Researcher: The target is a Sel1 repeat family protein from the SAR116 cluster: MYREGKGVSKDYKAAVKRFNLSAAQGNAVAQYHLGVAYSFGLGVVPDYEIALKWYLKSAEHGNAFAQHHLSLLYYFGNGVPEDKKYAYMWAYLASLSGFEMAEQLRQVLTEQMTASQIDEALLLTKECKDRNFNGC
The starting design is a 79-residue minibinder: EEEEEEELEEAEERFQKAMKKYEKVYSIFFTALAELAKLKNKKERKKLYKEAVKKLKEEGEFSPDFHEKFKKALEKLVE

Backbone model:
């Protein structure tokens, strides 16, 4: 009965199928849910690179949950090389929507980064906002 | 057809519950990290670390990989 490791339960496969249809139509929430599914293996074989792609699509629509999860991927180096500057950027963007957990990560990163690194992350943030979240 | 739609709704509800469980675990983790980053007293840091680990265990099962990443991050801030 104990479920551990990969989320291989077929309990989630039907939900993922529904999310795929909605995400293909540009639904940012469904795109975020697919990111979660691939991050934790819910109804799919876990794959952080696929999760990253879905989170990026959702984040381009301004979805703060997806932006926060991107910050986690960069913070832990899951599916992408660890990069505190990008973790900081995505956490900061998510926190602008009032998302407290993203602000907590940003505070942690402030203690782990030099002032120069924070300045670089703020520049990345400005550039991302100028591109309307595209290509970040 | 009605049974398939009902099954899909139940599957989506189970997915949402799983997602909320992971989100709560992350919230506990990053709240603890933010507080540990501000504390300088080693005894207080160790107490907070132990409380955070207890809360994380109470919220449910982790994969060994996920649990280990949390533990390593918290240990770096305590040490």
């Amino acid at each position: 009965m104990y479920r551990e490791g990969k989320g291989v339960s077929k309990d989630y496969k039907a939900a993922v199928k529904r999310f795929n249809l909605s995400a293909a139509q540009g639904n940012a929430v469904a795109q975020y849910h697919l990111g979660v599914a691939y991050s934790f293996g819910l109804g799919v074989v876990p794959d952080y690179e696929i999760a990253l792609k879905w989170y990026l699509k959702s984040a381009e629509h301004g979805n703060a949950f997806a932006q926060h999860h991107l910050s986690l991927l960069y913070y832990f180096g899951n599916g992408v090389p660890e990069d505190k500057k990008y973790a900081y950027m995505w956490a900061y963007l998510a926190s602008l929507s009032g998302f407290e957990m993203a602000e907590q990560l940003r505070q942690v990163l402030t203690e782990q980064m030099t002032a120069s690194q924070i300045d670089e992350a703020l520049l990345l943030t400005k550039e991302c906002k100028d591109r309307n979240f595209n290509g970040c | 057809e009605e049974e398939e739609e009902e099954e899909l709704e139940e599957a989506e509800e189970r997915f949402q519950k799983a997602m909320k469980k992971y989100e709560k675990v992350y919230s506990i983790f990053f709240t603890a990290l933010a507080e540990l980053a501000k504390l300088k007293n080693k005894k207080e840091r160790k107490k907070l670390y132990k409380e955070a680990v207890k809360k994380l265990k109470e919220e449910g099962e982790f994969s060994p990989d996920f649990h280990e990443k949390f533990k390593k991050a918290l240990e770096k801030l305590v040490e």
What does the binding site look like?

Modeller: It is mostly helical. One stretch runs from Lys10 to Phe19, with Asp11 and Arg18 supplying charge. Others offer Tyr32, Val36 and Phe40, then His68 to Phe76, then Met101 to Gln112, while Leu42, Gly77 and Asn78 sit in loops. The binder's first helix covers most of this, and its third helix reaches Phe76 and Asn78. Structures and verdicts alike are computed predictions of the interface; no affinity has been measured.

Researcher: Start with Q16M. Gln16, on the binder's first helix, hydrogen-bonds to the target's His33. What does the substitution do?

Modeller: Predicted affinity rises, so Met16 joins the baseline. It trades the hydrogen bond for contact with Phe19 and His33, and a nonpolar side chain probably suits that aromatic surface better.

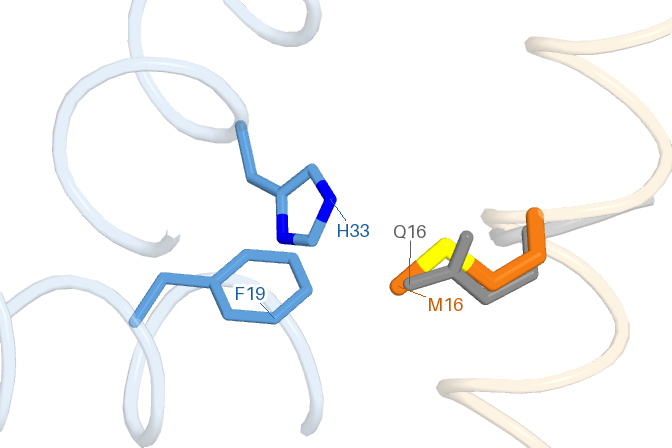
Q16M beside the target's Phe19 and His33, with the old side chain gray, the new one orange and target residues blue. In every panel, a dashed line is a polar contact in that particular model; some don't hold up in repeat predictions, and the text doesn't count them.

Researcher: Next, a triple mutant on the first helix: A11S + F15V + A18R. Ala11 lies lightly against Asp11, Ala14 and Ala15; Phe15 fills a pocket of Tyr12, Phe19, His33, Val36, Ala37 and Leu42; Ala18 touches Tyr12 and Leu42.

Modeller: Predicted affinity falls steeply, and the baseline stays. The model no longer places these residues reliably, so there are no new contacts to read. Arg18 of the binder would bring bulk and charge to a largely nonpolar spot, a possible cause, but the three substitutions can't be separated here.

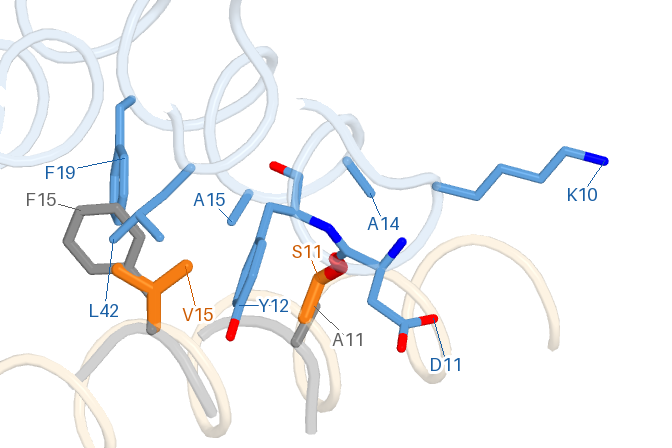
A11S and F15V near the target's Asp11, Tyr12, Ala15, Phe19 and Leu42.

Researcher: What about F62I? Phe62 is in a binder loop and has no lasting contact with the target.

Modeller: The predicted effect is neutral, and the baseline is unchanged. Ile62 makes no lasting contact either. Glu12 and Arg14 each lose a little packing, without visible cost.

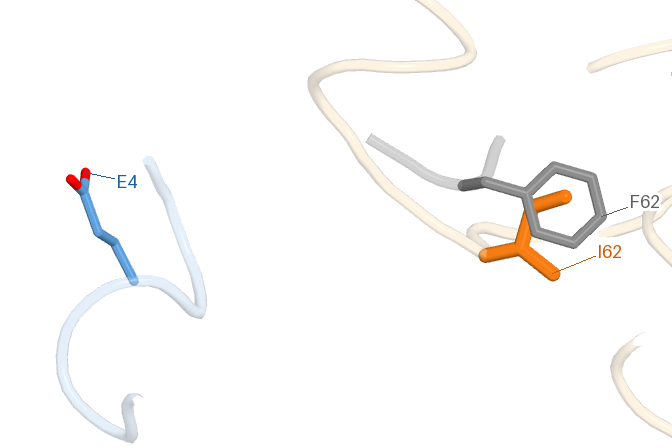
F62I in the binder loop, with the target's Glu4 drawn.

Researcher: Now F15V alone, in that pocket of Tyr12, Phe19, His33, Val36, Ala37 and Leu42.

Modeller: This mutant is predicted to bind worse, so Phe15 stays. Val15 keeps only Tyr12 and Phe19, and nearby Glu12, Met16 and Ala18 each lose a contact. The smaller side chain probably leaves the pocket underfilled.

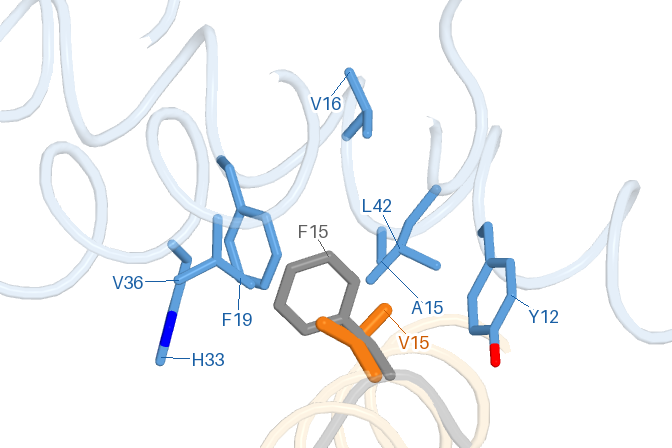
F15V in the pocket formed by the target's Tyr12, Phe19, His33, Val36 and Leu42.

Researcher: Further along the helix, T31E replaces a threonine that hydrogen-bonds to the target's Gln104.

Modeller: Predicted affinity hardly moves, and Thr31 remains. Glu31 has only a light touch on Gln104, so that hydrogen bond seems to contribute little.

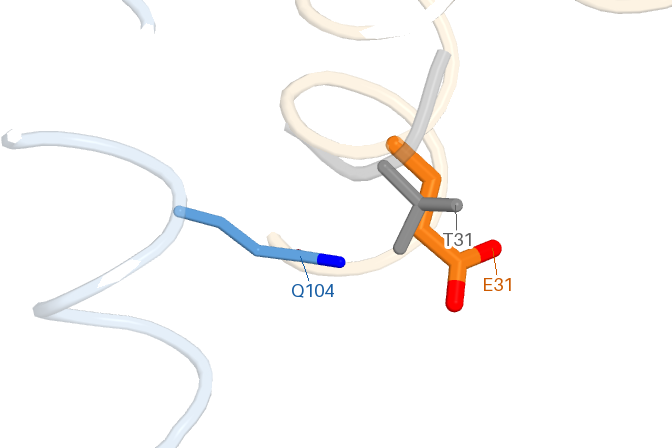
T31E beside the target's Gln104.

Researcher: Consider L8R + Y26K + K69L. Leu8 lies on Ala14 and Arg18; Tyr26 covers Phe40, Leu72 and Met101; Lys69, on the third helix, touches Phe76 and hydrogen-bonds to Asn78.

Modeller: Together they are predicted to be harmless, but not helpful, so none is carried forward. Arg8 sits near the target's Arg18, a like charge. Lys26 shifts to His68 and Met101, and Leu69 keeps only faint contact with Tyr48 and Asn78. Ala11 and Tyr22 gain contacts, which may offset the losses; the triple can't show which substitution does what.

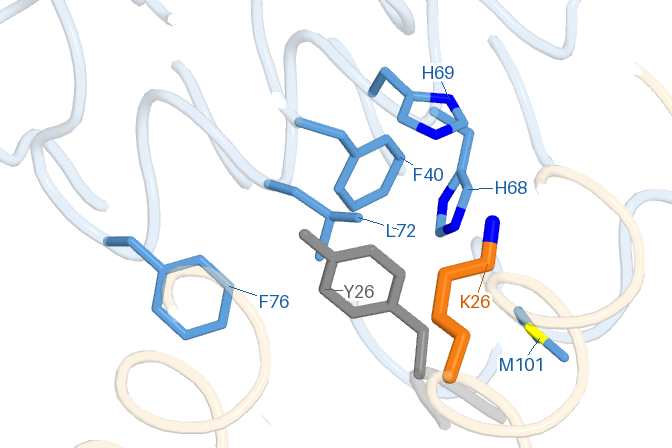
Y26K among the target's Phe40, His68, His69, Leu72 and Met101.

Researcher: F66Q is on the third helix, where Phe66 has no lasting contact with the target.

Modeller: The predicted effect is positive, and Gln66 enters the baseline. It hydrogen-bonds to the target's Asn78, a polar partner that phenylalanine's side chain can't satisfy. Phe62 now also reaches Phe40, and Lys69 hydrogen-bonds to the backbone of Gly77.

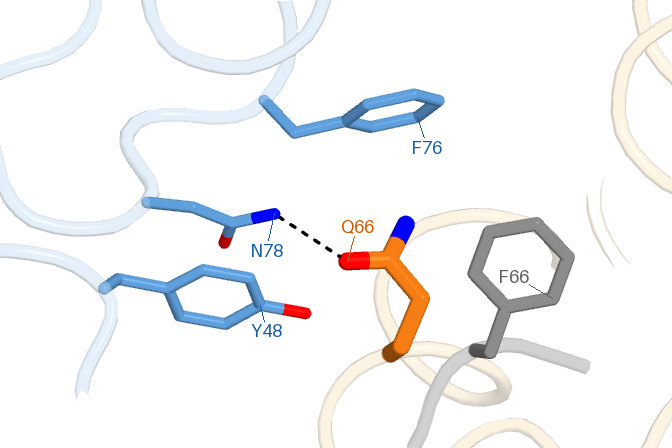
F66Q near the target's Tyr48, Phe76 and Asn78.

Researcher: Then A18L + E23Q + F62M. Ala18 touches Leu42, Glu23 lightly meets Tyr32 and Met101, and Phe62 lies on Phe40.

Modeller: This mutant is predicted to bind far worse, and the baseline holds. Yet Leu18 still meets Leu42, Met62 still meets Phe40, and Gln23 rests on Met101. Only Lys69's bond to the Gly77 backbone disappears. The contacts don't explain so large a drop.

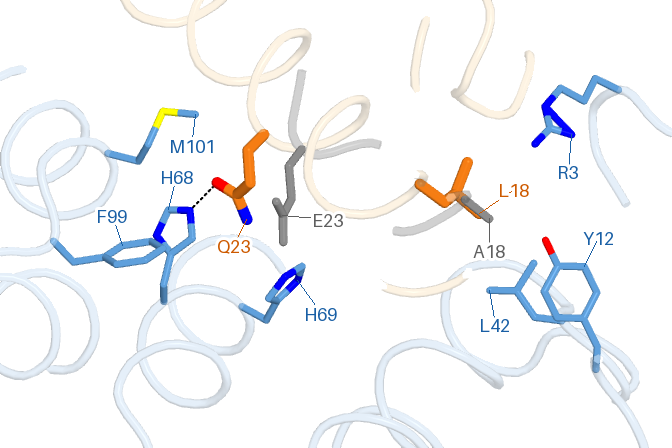
A18L and E23Q near the target's Tyr12, Leu42, His68, His69 and Met101.

Researcher: Try R14N + F15M + S63L. Arg14 forms a salt bridge with the target's Asp11, Phe15 fills its pocket, and Ser63 touches the target's Tyr2.

Modeller: Predicted affinity drops sharply; all three substitutions are left out. Asn14 keeps a hydrogen bond to Asp11 but, being uncharged, no salt bridge. Met15 loses His33, Val36 and Ala37, while Leu63 moves to Phe40. Losing charge pairing and pocket contacts could both matter, though their shares are unknown.

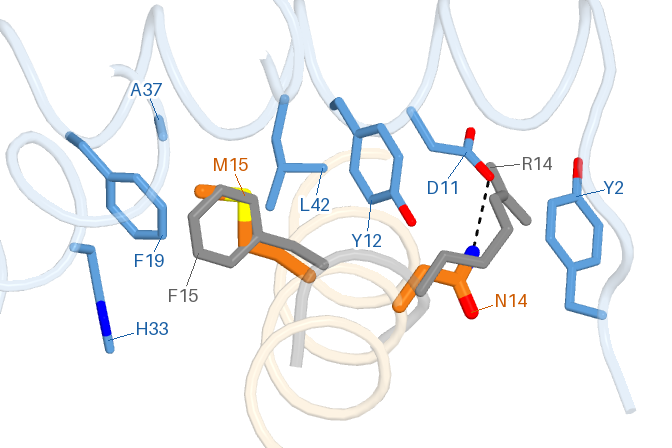
R14N and F15M near the target's Asp11, Tyr12, Phe19, His33 and Leu42.

Researcher: F29V trims a phenylalanine that lies against Tyr75 and Phe76.

Modeller: No real change is predicted, and Phe29 is kept. Val29 only grazes Phe76, but Leu33 picks up Tyr75, Ala37 meets Glu111 and Gln66 hydrogen-bonds to Tyr48. Those gains may compensate for the smaller side chain.

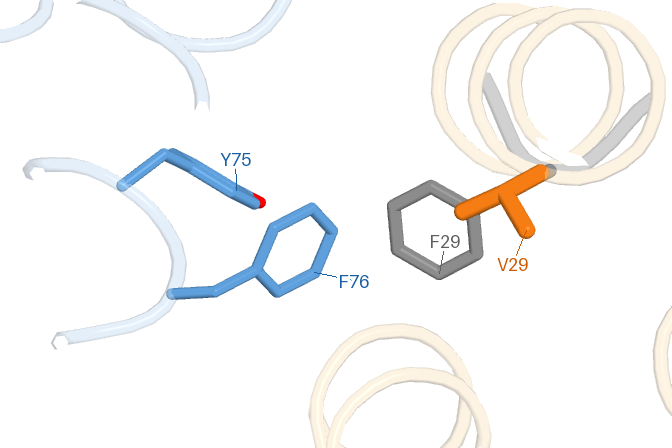
F29V against the target's Tyr75 and Phe76.

Researcher: What of F70I? Phe70, on the third helix, sits on the target's Phe76.

Modeller: It is predicted to be harmful, so the baseline doesn't change. Ile70 still meets Phe76, and Glu23 and Gln66 even gain hydrogen bonds to Tyr32 and Tyr48. Perhaps the shorter side chain covers Phe76 less well, but the contact list alone doesn't show why.

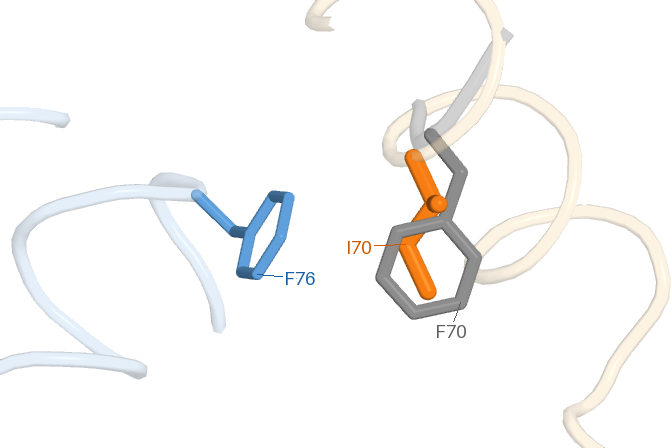
F70I beside the target's Phe76.

Researcher: Next comes E3Y + M19L + E61V. Glu3 has no lasting contact, Met19 lies on Tyr32, His33 and Val36, and Glu61 touches the target's Met1.

Modeller: Predicted affinity rises, and all three join the baseline. Tyr3 hydrogen-bonds to Asp11 and rests on Ala14. Leu19 keeps Tyr32 and Val36, while Val61 touches nothing steadily. Tyr3 adds the only new contacts, a plausible source of the gain, but the substitutions weren't separated.

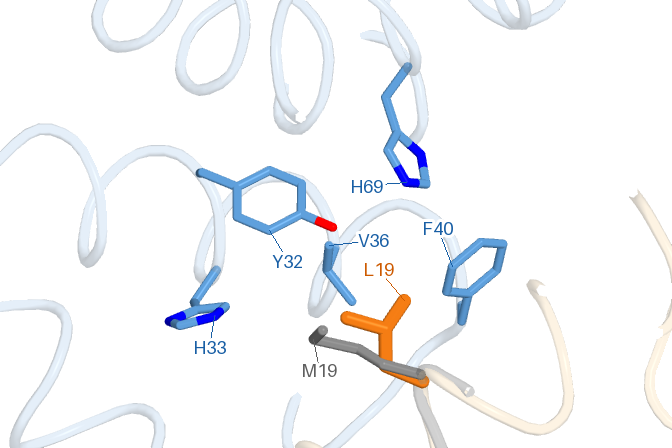
M19L near the target's Tyr32, His33, Val36, Phe40 and His69.

Researcher: And R14L + L19Y + F62L? Arg14 pairs with Asp11, Leu19 covers Tyr32 and Val36, and Phe62 lies on Phe40.

Modeller: The predicted effect is strongly negative, and the baseline survives intact. Leu14 touches Asp11 and Tyr12 but can't form a salt bridge. Tyr19 swings to Phe40 and His69, hydrogen-bonding to the latter, and Leu62 loses the target. Glu5 also loses its salt bridge with Arg18. Lost charge pairing is a likely contributor, though not an isolated one.

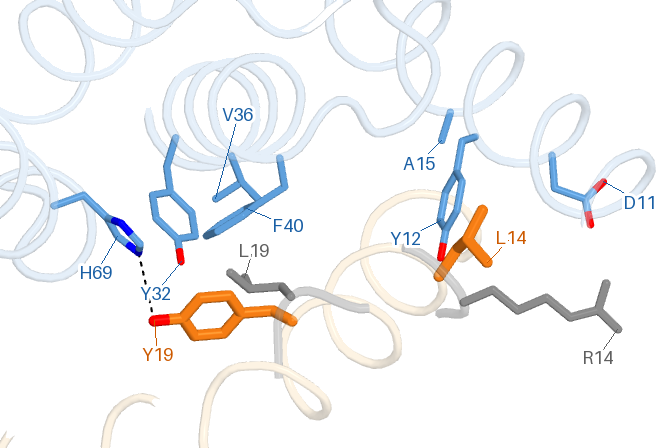
R14L and L19Y near the target's Asp11, Tyr12, Tyr32, Val36, Phe40 and His69.

Researcher: E23V removes a glutamate that hydrogen-bonds to the target's His69.

Modeller: Predicted affinity stays level, so Glu23 remains. Val23 meets Met101 instead; a nonpolar contact seems to make up for the lost polar one.

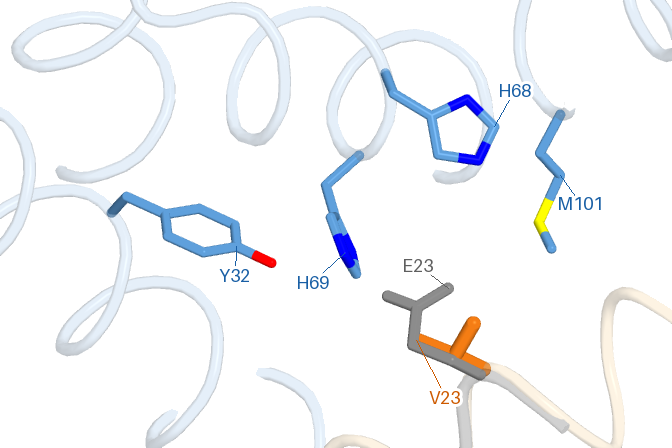
E23V near the target's Tyr32, His68, His69 and Met101.

Researcher: Back to position 70 with F70K, again where phenylalanine meets Phe76.

Modeller: That mutant is predicted to bind worse, and Phe70 stays. Lys70 still lies along Phe76, but a charged side chain is probably a poorer match for a nonpolar ring.

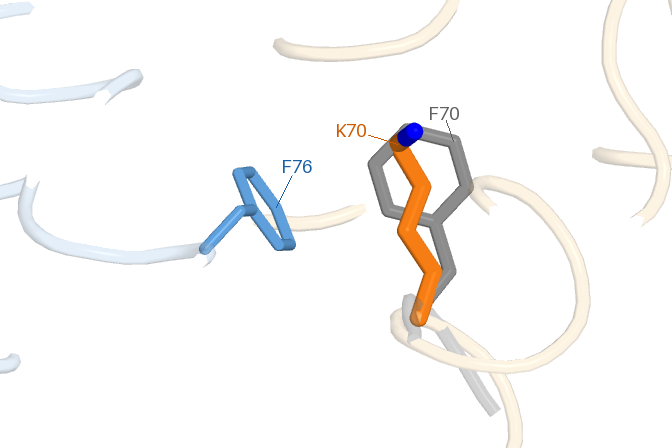
F70K beside the target's Phe76.

Researcher: Position 70 also changes in Y22H + F30I + F70M. Tyr22 touches Phe40; Phe30 covers Leu72, Tyr75, Phe76 and Leu105; Phe70 sits on Phe76.

Modeller: The triple is predicted to bind better, and becomes the baseline. His22 keeps Phe40 and Met70 keeps Phe76. Ile30 gives up the Leu72, Tyr75 and Phe76 contacts for Met101 and Gln104, while retaining Leu105. Tyr26 gains His69 and Leu33 gains Tyr75. The smaller Ile30 may allow some of this rearrangement, but no single substitution can claim the gain.

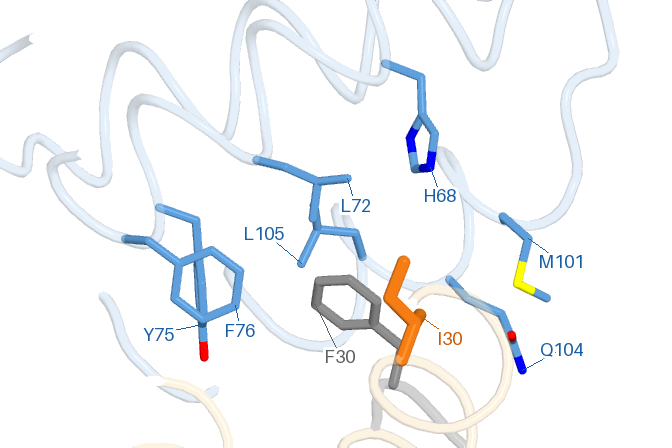
F30I among the target's Leu72, Tyr75, Phe76, Met101, Gln104 and Leu105.

Researcher: Does T31E behave differently in this background? Thr31 now has only light contact with Met101 and Gln104.

Modeller: It is again predicted to be harmless, with no gain to carry forward. Glu31 has the same light contacts, consistent with a position at the edge of the interface.

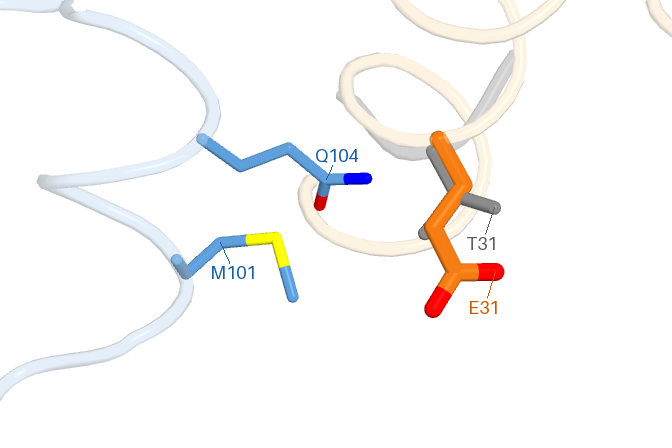
T31E near the target's Met101 and Gln104.

Researcher: Take E1D + E12A + F29Y. Glu1 has no lasting contact, Glu12 pairs with Arg18 and lies on Ala15 and Phe19, and Phe29 covers Tyr75 and Phe76.

Modeller: Predicted affinity falls, and the baseline is retained. Asp1 remains without contact and Tyr29 keeps both aromatic neighbours. Ala12 has only a faint touch on Ala15, and its uncharged side chain can't pair with Arg18. That is the clearest loss, though the triple doesn't prove it is the cause.

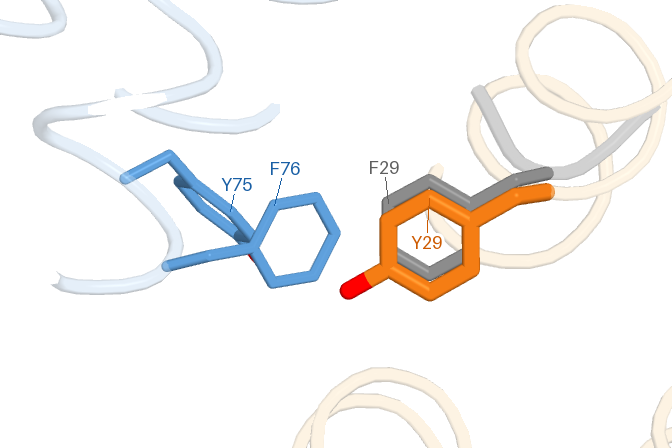
F29Y against the target's Tyr75 and Phe76.

Researcher: Finally, E23M, where Glu23 now hydrogen-bonds to the target's Tyr32.

Modeller: The prediction is a draw, so Glu23 stays. Met23 lies on His69 instead, and swapping a polar contact for a nonpolar one again makes little difference.

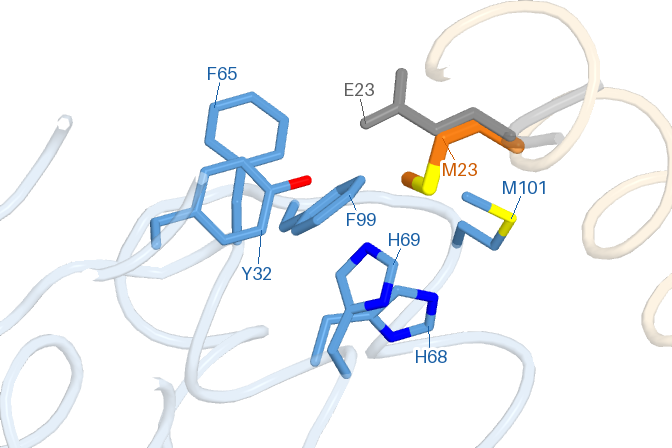
E23M near the target's Tyr32, His68, His69 and Met101.

Researcher: Which design finishes best?

Modeller: The baseline from Y22H + F30I + F70M, which also carries Q16M, F66Q and E3Y + M19L + E61V. It is predicted to bind far better than the starting design: EEYEEEELEEAEERFMKALKKHEKVYSIFITALAELAKLKNKKERKKLYKEAVKKLKEEGVFSPDQHEKMKKALEKLVE

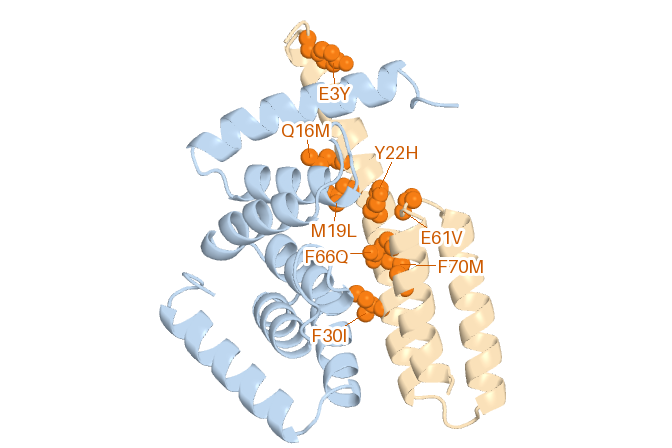
The whole final complex, with the target pale blue, the binder pale orange and side chains that differ from the start shown as orange spheres.

Researcher: So what does this target want from a binder?

Modeller: The predictions favor a large aromatic at 15, filling the pocket from Tyr12 to Leu42: valine alone does worse, and methionine appears only in a failing triple. Beside it, methionine at 16 suits Phe19 and His33. Charge should match the target, with Glu5 and Glu12 facing Arg18 and Arg14 facing Asp11. Replacements at 12 and 14 appear only in weaker combinations, so that lesson is likely rather than isolated.

On the third helix, glutamine at 66 suits Asn78. Position 70 needs a side chain that covers Phe76: isoleucine and lysine each do worse alone, while methionine is supported only as part of a triple. Tyr3, Leu19 and Ile30 also come from winning combinations, so their separate value is open.

Positions 23 and 31 tolerate the changes tried singly, as does 29 with valine, so they offer little leverage. What to avoid is shrinking Phe15, placing a charge at 70 or giving up the charged partners of Asp11 and Arg18. Changing Ala18 also calls for caution, since both larger replacements appear in sharply weaker triples, though neither was tested alone.